A lysine on a β-strand is the landmark of this site on the YolD-like protein from Secundilactobacillus. The heavy chain (HC) of an antibody Fv gathers around it, while the light chain (LC) meets a helix bearing neighboring tryptophans. All structures and binding effects here come from computation, not experiment.

Target sequence: MKNMLENAELTAIEAYQNNQVIEVDYQENAVTAKLTGLVNFVSDHDYFYLTRHGKVTQIHFQDVLNIDILHKKWWQLQLQTV

Starting design: VH: QVQLQQSGAELVKPGASVKISCKASGVTDTSYFRNWVKQRPGKGLEWIGQITIGFDFKNYNGKFKGKATLTADKSSSTAYMQLSSLSSEDSAVYFCARVDEEGPAWVWTYWGQGTSVTVSS VL: DIQMTQTTSSLSASLGDRVTISCRASQDISNVLNWYQQKPDGTVKLLIYYTNNLQSGVPSRFSGSGSGTDYSLTISNLEQEDIATYFCQQQYSSRATFGGGTKLEIK

Computed backbone of the complex, before any changes:
Amino acid sequence: MKNMLENAELTAIEAYQNNQVIEVDYQENAVTAKLTGLVNFVSDHDYFYLTRHGKVTQIHFQDVLNIDILHKKWWQLQLQTV
Amino acid sequence: QVQLQQSGAELVKPGASVKISCKASGVTDTSYFRNWVKQRPGKGLEWIGQITIGFDFKNYNGKFKGKATLTADKSSSTAYMQLSSLSSEDSAVYFCARVDEEGPAWVWTYWGQGTSVTVSS
Amino acid sequence: DIQMTQTTSSLSASLGDRVTISCRASQDISNVLNWYQQKPDGTVKLLIYYTNNLQSGVPSRFSGSGSGTDYSLTISNLEQEDIATYFCQQQYSSRATFGGGTKLEIK
């Protein structure tokens, strides 16, 4: 939806600029996935990169189902499995 | 099991450039960063930057912007680091390192053997 | 950046000794502290992660402790193969930093 796409982009940009942890629910190959991580890059209107445990995931804004900025520090993600 | 094989030692003149490589075997997921680290004699280790070969996505330590350029070749699972405008301060051993996908996924379990770069007038 | 300090740059001990190597962070790093061993041939391996967890295959004579800003690696019953340089690393921040290393020699 257009409002969700705009919200996802604005949230990703805010998290990137402020080095904040996010949680994203997104569509990945016909299944729903959930991931927490740091935003490392935001493209113009298309996708962002999310980094967790040394792995990069590309997430397209059109595939975002939900996105939230969390009150967690990057190192707290280091201690979580999955 | 992941293994990282780095290119051989380099002896180079001041002002030149050098390109060193880090080839992985046993890697199933190309989305993981390969980290580059510098070790000067009597100094600790410094993180230079990281690159994924799957996305050609890279991050640098600001101290090394303009000095180091990271590239990758996905088909060979090889990461490259080019060092430019070499000076004696660039004489060091350079390591690549990577997390273990199946272990504690945030610690650098796999290290290359190191590549010695010597800048000699 | 978080500075990691290993004030002892080299240490000499006898076979069978108990040795403690110290590492100090410039701020609280909440136990997000790892130890690496670098053998004389230059090869590096992970010994301990998150202060006190032994990596698979590491002998139990290695142990880690600490909290806040102060951390230690202890090697009990020192063996010839323990000749190496030992580095601490913090990963509390996204930019990992390392101590200067402590070179262990056996008399």

Numbering runs sequentially along each chain, and residues without an HC or LC label belong to the target. The lysine, Lys55, starts in a salt bridge with HC Asp29.

## Candidate 1

HC S31I replaces a serine that touches Lys55 and hydrogen-bonds to Val56, backbone to backbone; LC V32A trims a valine lying against Trp75. The model reports greatly impaired binding, so the starting design stays. No reliable bound structure emerges to show which swap is responsible.

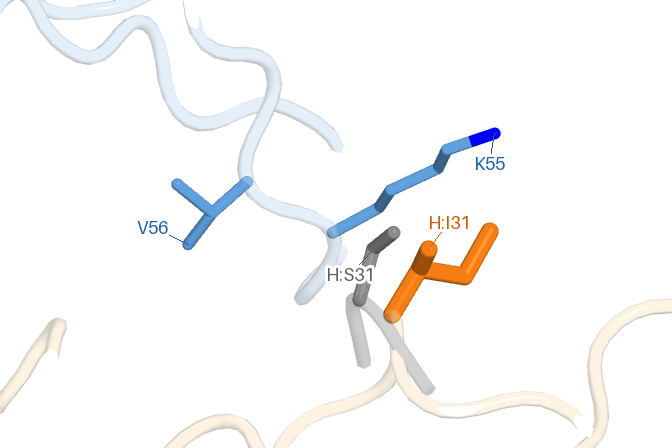
HC S31I is overlaid on the earlier pose near Lys55 and Val56, with the old side chain gray, the new orange and target residues blue. Only one of the repeated predictions is pictured each time, with dashes for its possible hydrogen bonds; the text goes by what most predictions agree on, which may be fewer bonds.

## Candidate 2

HC A105S changes an alanine resting on His53, and LC Q91E a glutamine with a backbone hydrogen bond to Gln78. Following these swaps, the complex is predicted to be more stable, and both are kept. HC Ser105 has no lasting contact, LC Glu91 only grazes Trp74 and Trp75, and HC Trp106 leaves Gln78. These contacts do not explain the gain.

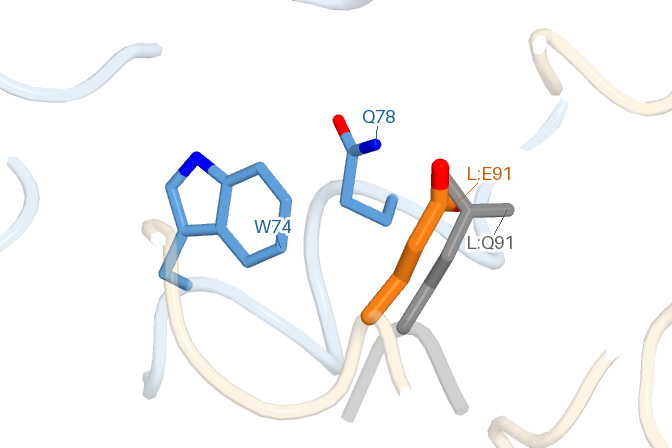
LC Q91E is shown with Trp74 and Gln78.

## Candidate 3

HC W106M removes a tryptophan now against His53, and LC E91L replaces the glutamate skimming Trp74 and Trp75. Placed in the best design so far, they shift predicted binding unfavorably and are dropped. HC Met106 lies against Trp75, Gln78 and Leu79, HC Ser105 hydrogen-bonds to His53, and LC Leu91 brushes Trp74. The new contacts may not repay the loss of a rigid ring or a charge.

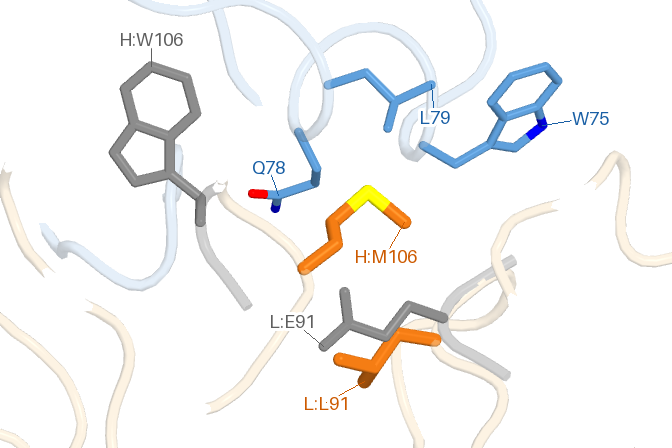
HC W106M and LC E91L appear with Trp75, Gln78 and Leu79, the old binder overlaid on the new pose.

## Candidate 4

HC Y32V shrinks a tyrosine covering Gly54 and Lys55. HC F33Y adds a hydroxyl to a phenylalanine that touches Gly54 and Val56 and pairs backbones with Gly54. With these swaps, predicted affinity falls, and neither is kept. HC Tyr33 gains hydrogen bonds to Asn40 and Thr51, but HC Val32 reaches only Lys55. Uncovering Gly54 may cost more than those bonds return.

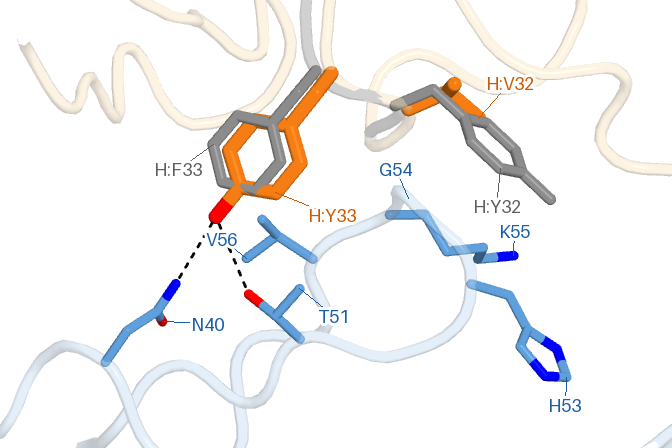
HC F33Y and Y32V are shown with Asn40, Thr51 and His53 through Val56.

## Candidate 5

LC Y50F takes the hydroxyl off a tyrosine leaning on Leu79. Owing to this swap, the modelled complex weakens, so tyrosine stays. Phenylalanine still meets Leu79, leaving the loss unexplained by packing.

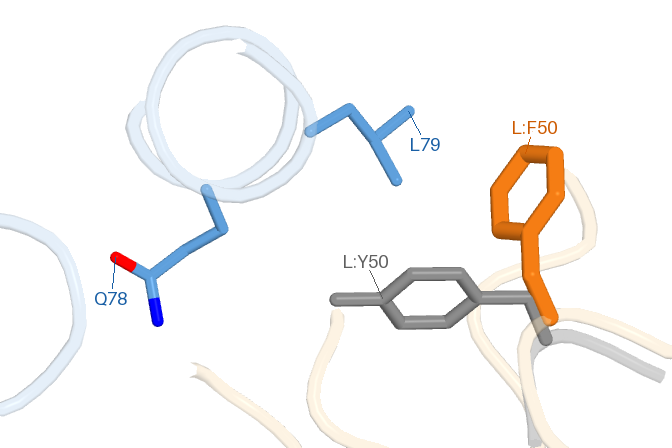
LC Y50F is shown beside Gln78 and Leu79.

## Candidate 6

HC Y32K puts lysine in place of the ring over Gly54 and Lys55. The resulting complex is likely far looser than with the best design so far, and the swap is discarded. There is no dependable structure to inspect, but losing the ring and placing a positive charge beside Lys55 are both plausible costs.

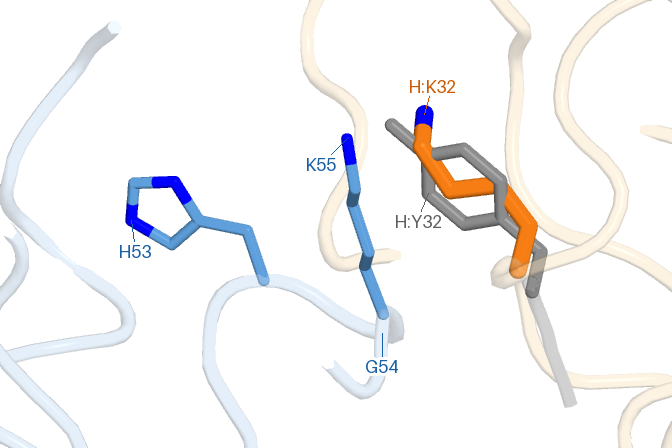
HC Y32K is shown with His53, Gly54 and Lys55.

## Candidate 7

HC T52A shortens a threonine touching Val56, while LC S30H enlarges a serine touching Trp75. The model reports improved binding, and both swaps carry forward. Each new residue keeps the same partner. Histidine may offer the tryptophan a broader surface, or alanine may fit more easily beside Val56; their effects cannot be separated here.

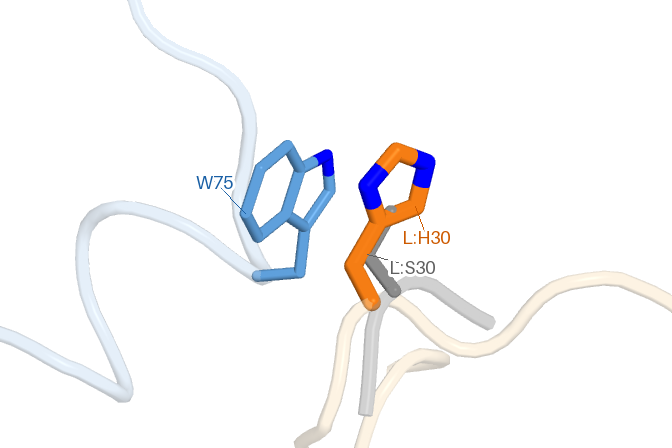
LC S30H is shown beside Trp75.

## Candidate 8

HC W106A removes the ring on His53, and LC V32L lengthens a valine touching Trp75 and Leu79. Following these swaps, the complex is predicted to be about equally stable, and neither is adopted. HC Ala106 still meets His53, LC Leu32 additionally reaches Gln78, and LC Glu91 gains a hydrogen bond to Gln78. Either the large ring is dispensable or gains on the helix offset its removal.

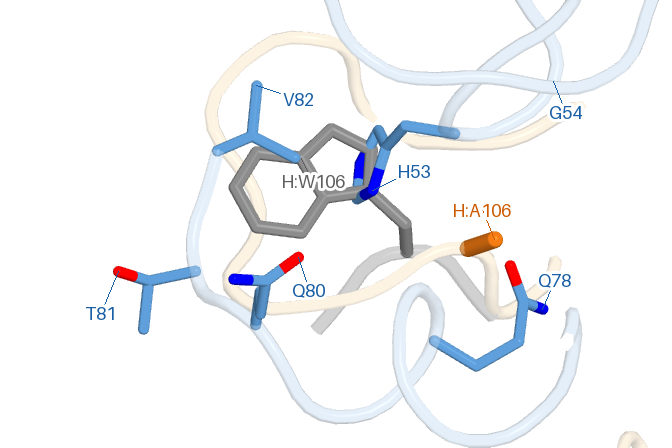
HC W106A is shown with His53, Gly54, Gln78 and Gln80 through Val82.

## Candidate 9

HC S31V replaces the serine beside Lys55 and Val56. LC Y50M replaces the tyrosine on Leu79, which now also hydrogen-bonds to the Gln78 backbone. Placed in the best design so far, the pair shifts predicted binding sharply for the worse and is dropped. HC Val31 keeps the serine's contacts, but the HC Asp29 salt bridge breaks and HC Tyr32 leaves Gly54. LC Met50 retains only Leu79. A nonpolar residue at HC 31 may unsettle its loop, though either swap could contribute.

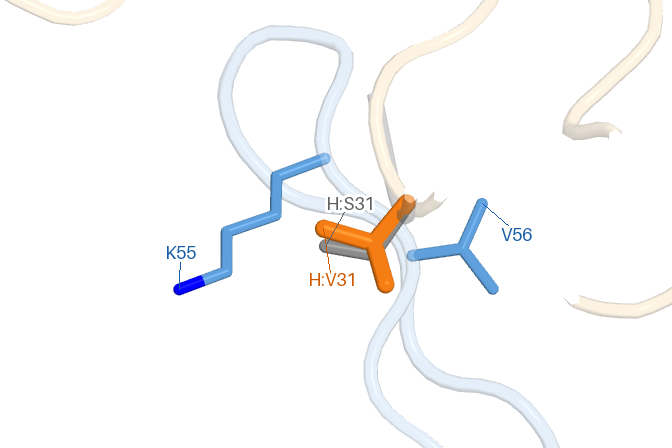
HC S31V is shown with Lys55 and Val56.

## Candidate 10

HC S31T and LC Y50L replace the same serine on Lys55 and Val56 and the same tyrosine on Gln78 and Leu79. With the binder so modified, predicted affinity holds roughly steady, and neither swap is kept. HC Thr31 hydrogen-bonds to Lys55 as well as Val56. LC Leu50 loses the Gln78 bond, while LC Val32 gains contact there. Threonine is shaped much like valine, so its hydroxyl may be what suits HC 31, although the accompanying swaps differ too.

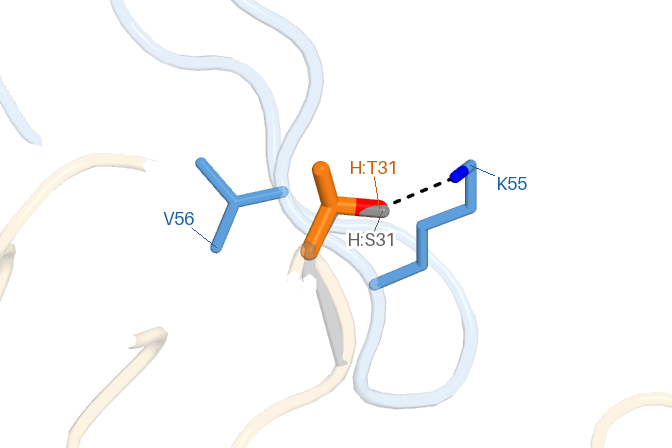
HC S31T is shown with Lys55 and Val56.

## Candidate 11

HC P104E replaces a proline that just brushes Thr81, and LC H30N the histidine on Trp75. Owing to these swaps, the modelled complex weakens greatly, and both are rejected. HC Glu104 only skims Leu77, Gln78, Gln80 and Thr81, while LC Asn30 stays on Trp75. HC Trp106 gains Arg52, but heavy-chain packing is lost at Thr51, Gly54 and Val56. Proline's rigidity may help seat the heavy chain, and the histidine ring may matter too.

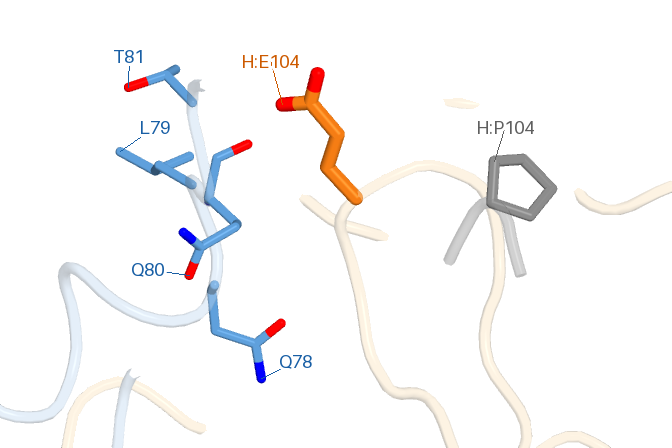
HC P104E appears with Gln78 through Thr81, the old binder overlaid on the new pose.

## Candidate 12

HC S31Y enlarges the serine by Lys55 and Val56, and HC F55T removes a ring spanning Tyr49, Val56 and Gln58. This complex is likely much looser than with the best design so far, so neither stays. HC Thr55 reaches only Tyr49. HC Tyr31 keeps the serine's contacts, but the salt bridge disappears, HC Tyr32 leaves Gly54 and HC Phe33 leaves Val56. Both a disturbed loop and reduced aromatic cover could contribute.

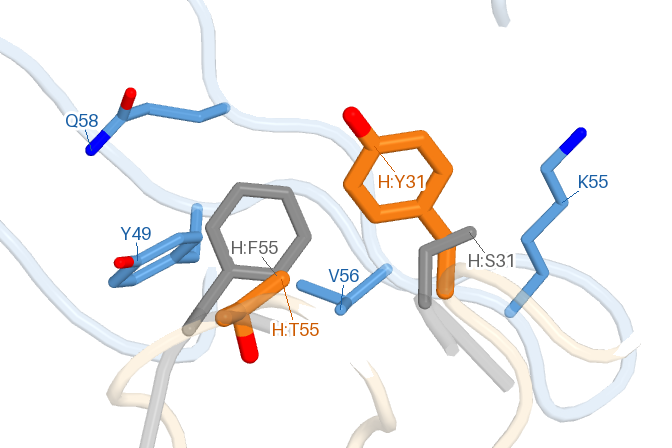
HC S31Y and F55T are shown with Tyr49, Lys55, Val56 and Gln58.

## Candidate 13

HC F57Y adds a hydroxyl to the ring against Asn40, Phe41, Tyr49 and Val56, while LC S94A removes one from the serine on Trp74. The model reports impaired binding, and the pair is set aside. HC Tyr57 hydrogen-bonds to Asn40 but loses Phe41; LC Ala94 still touches Trp74. Trading aromatic packing for a polar bond may be a poor exchange here.

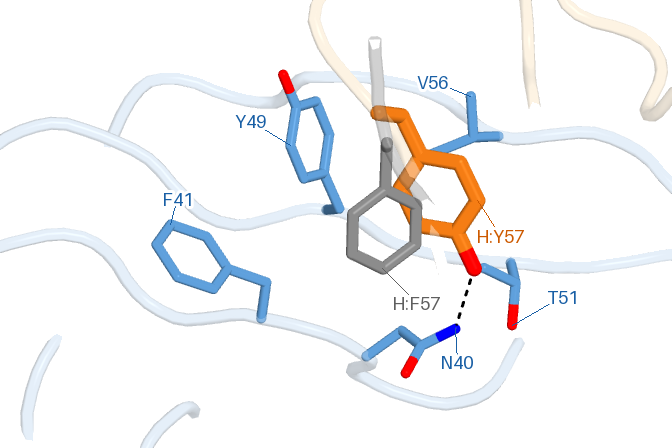
HC F57Y is shown with Asn40, Phe41, Tyr49, Thr51 and Val56.

## Candidate 14

HC Y32H substitutes a smaller, more polar ring for the tyrosine over Gly54 and Lys55. Following this swap, the complex is predicted to be far less stable, so tyrosine remains. Histidine, like valine earlier, touches Lys55 but misses Gly54. Glycine has no side chain, and covering its exposed backbone probably takes a broad ring.

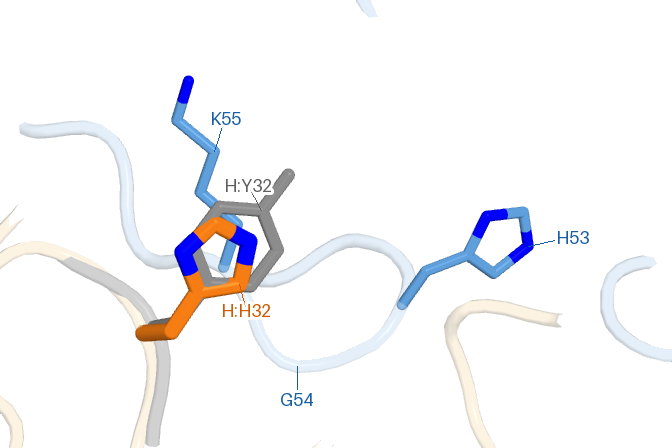
HC Y32H is shown with His53, Gly54 and Lys55.

## Candidate 15

HC G54E replaces a glycine that has no persistent target contact. Placed in the best design so far, it shifts predicted binding favorably and is kept. The glutamate finds no steady partner either, though HC Ser31 now hydrogen-bonds to Lys55 instead of resting against it. The benefit is presumably indirect, perhaps through loop shape or longer-range electrostatics.

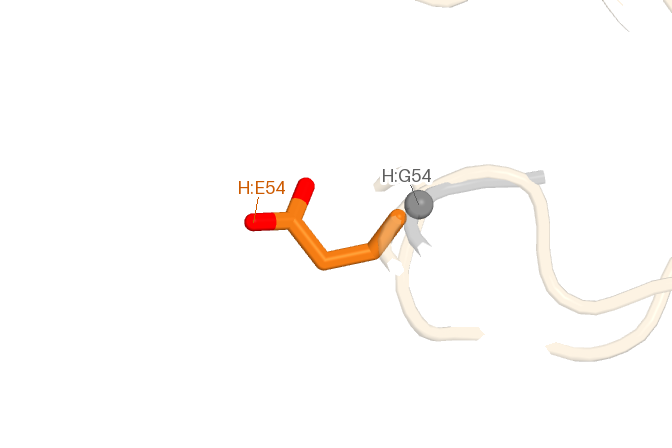
HC G54E is shown with no target residue near enough to draw.

## What the target wants

Candidate 15 is the best design overall, predicted to bind far better than the start. It carries HC T52A, G54E and A105S with LC S30H and Q91E.

Final design: VH: QVQLQQSGAELVKPGASVKISCKASGVTDTSYFRNWVKQRPGKGLEWIGQIAIEFDFKNYNGKFKGKATLTADKSSSTAYMQLSSLSSEDSAVYFCARVDEEGPSWVWTYWGQGTSVTVSS VL: DIQMTQTTSSLSASLGDRVTISCRASQDIHNVLNWYQQKPDGTVKLLIYYTNNLQSGVPSRFSGSGSGTDYSLTISNLEQEDIATYFCQQEYSSRATFGGGTKLEIK

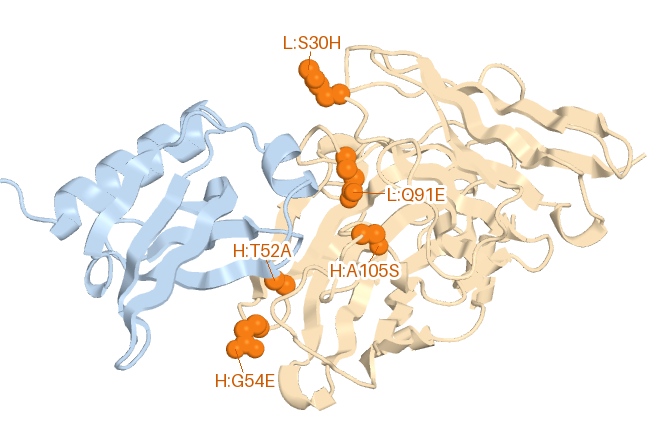
The whole final complex has the target pale blue, the binder pale orange and side chains changed from the start as orange spheres.

Along Gly54 to Val56, the predictions favor an acid at HC 29 for Lys55, a small hydroxyl residue at HC 31, tyrosine at HC 32, and backbone pairing through HC 31 and 33. Phenylalanines at HC 33, 55 and 57 surround Val56, with alanine sufficient at HC 52.

On the helix, they favor tyrosine at LC 50 against Gln78 and Leu79, although leucine is tolerated alongside HC S31T. Rings at LC 30 and 92 meet Trp75, and LC Ser94 meets Trp74. Outside direct contact, glutamate is preferred to glycine at HC 54.

The clearest things to avoid are smaller or positively charged residues at HC 32 and phenylalanine at LC 50. Paired swaps also argue, less firmly, against nonpolar or bulky residues at HC 31, removing HC Pro104, and giving up aromatic packing for extra hydrogen bonds.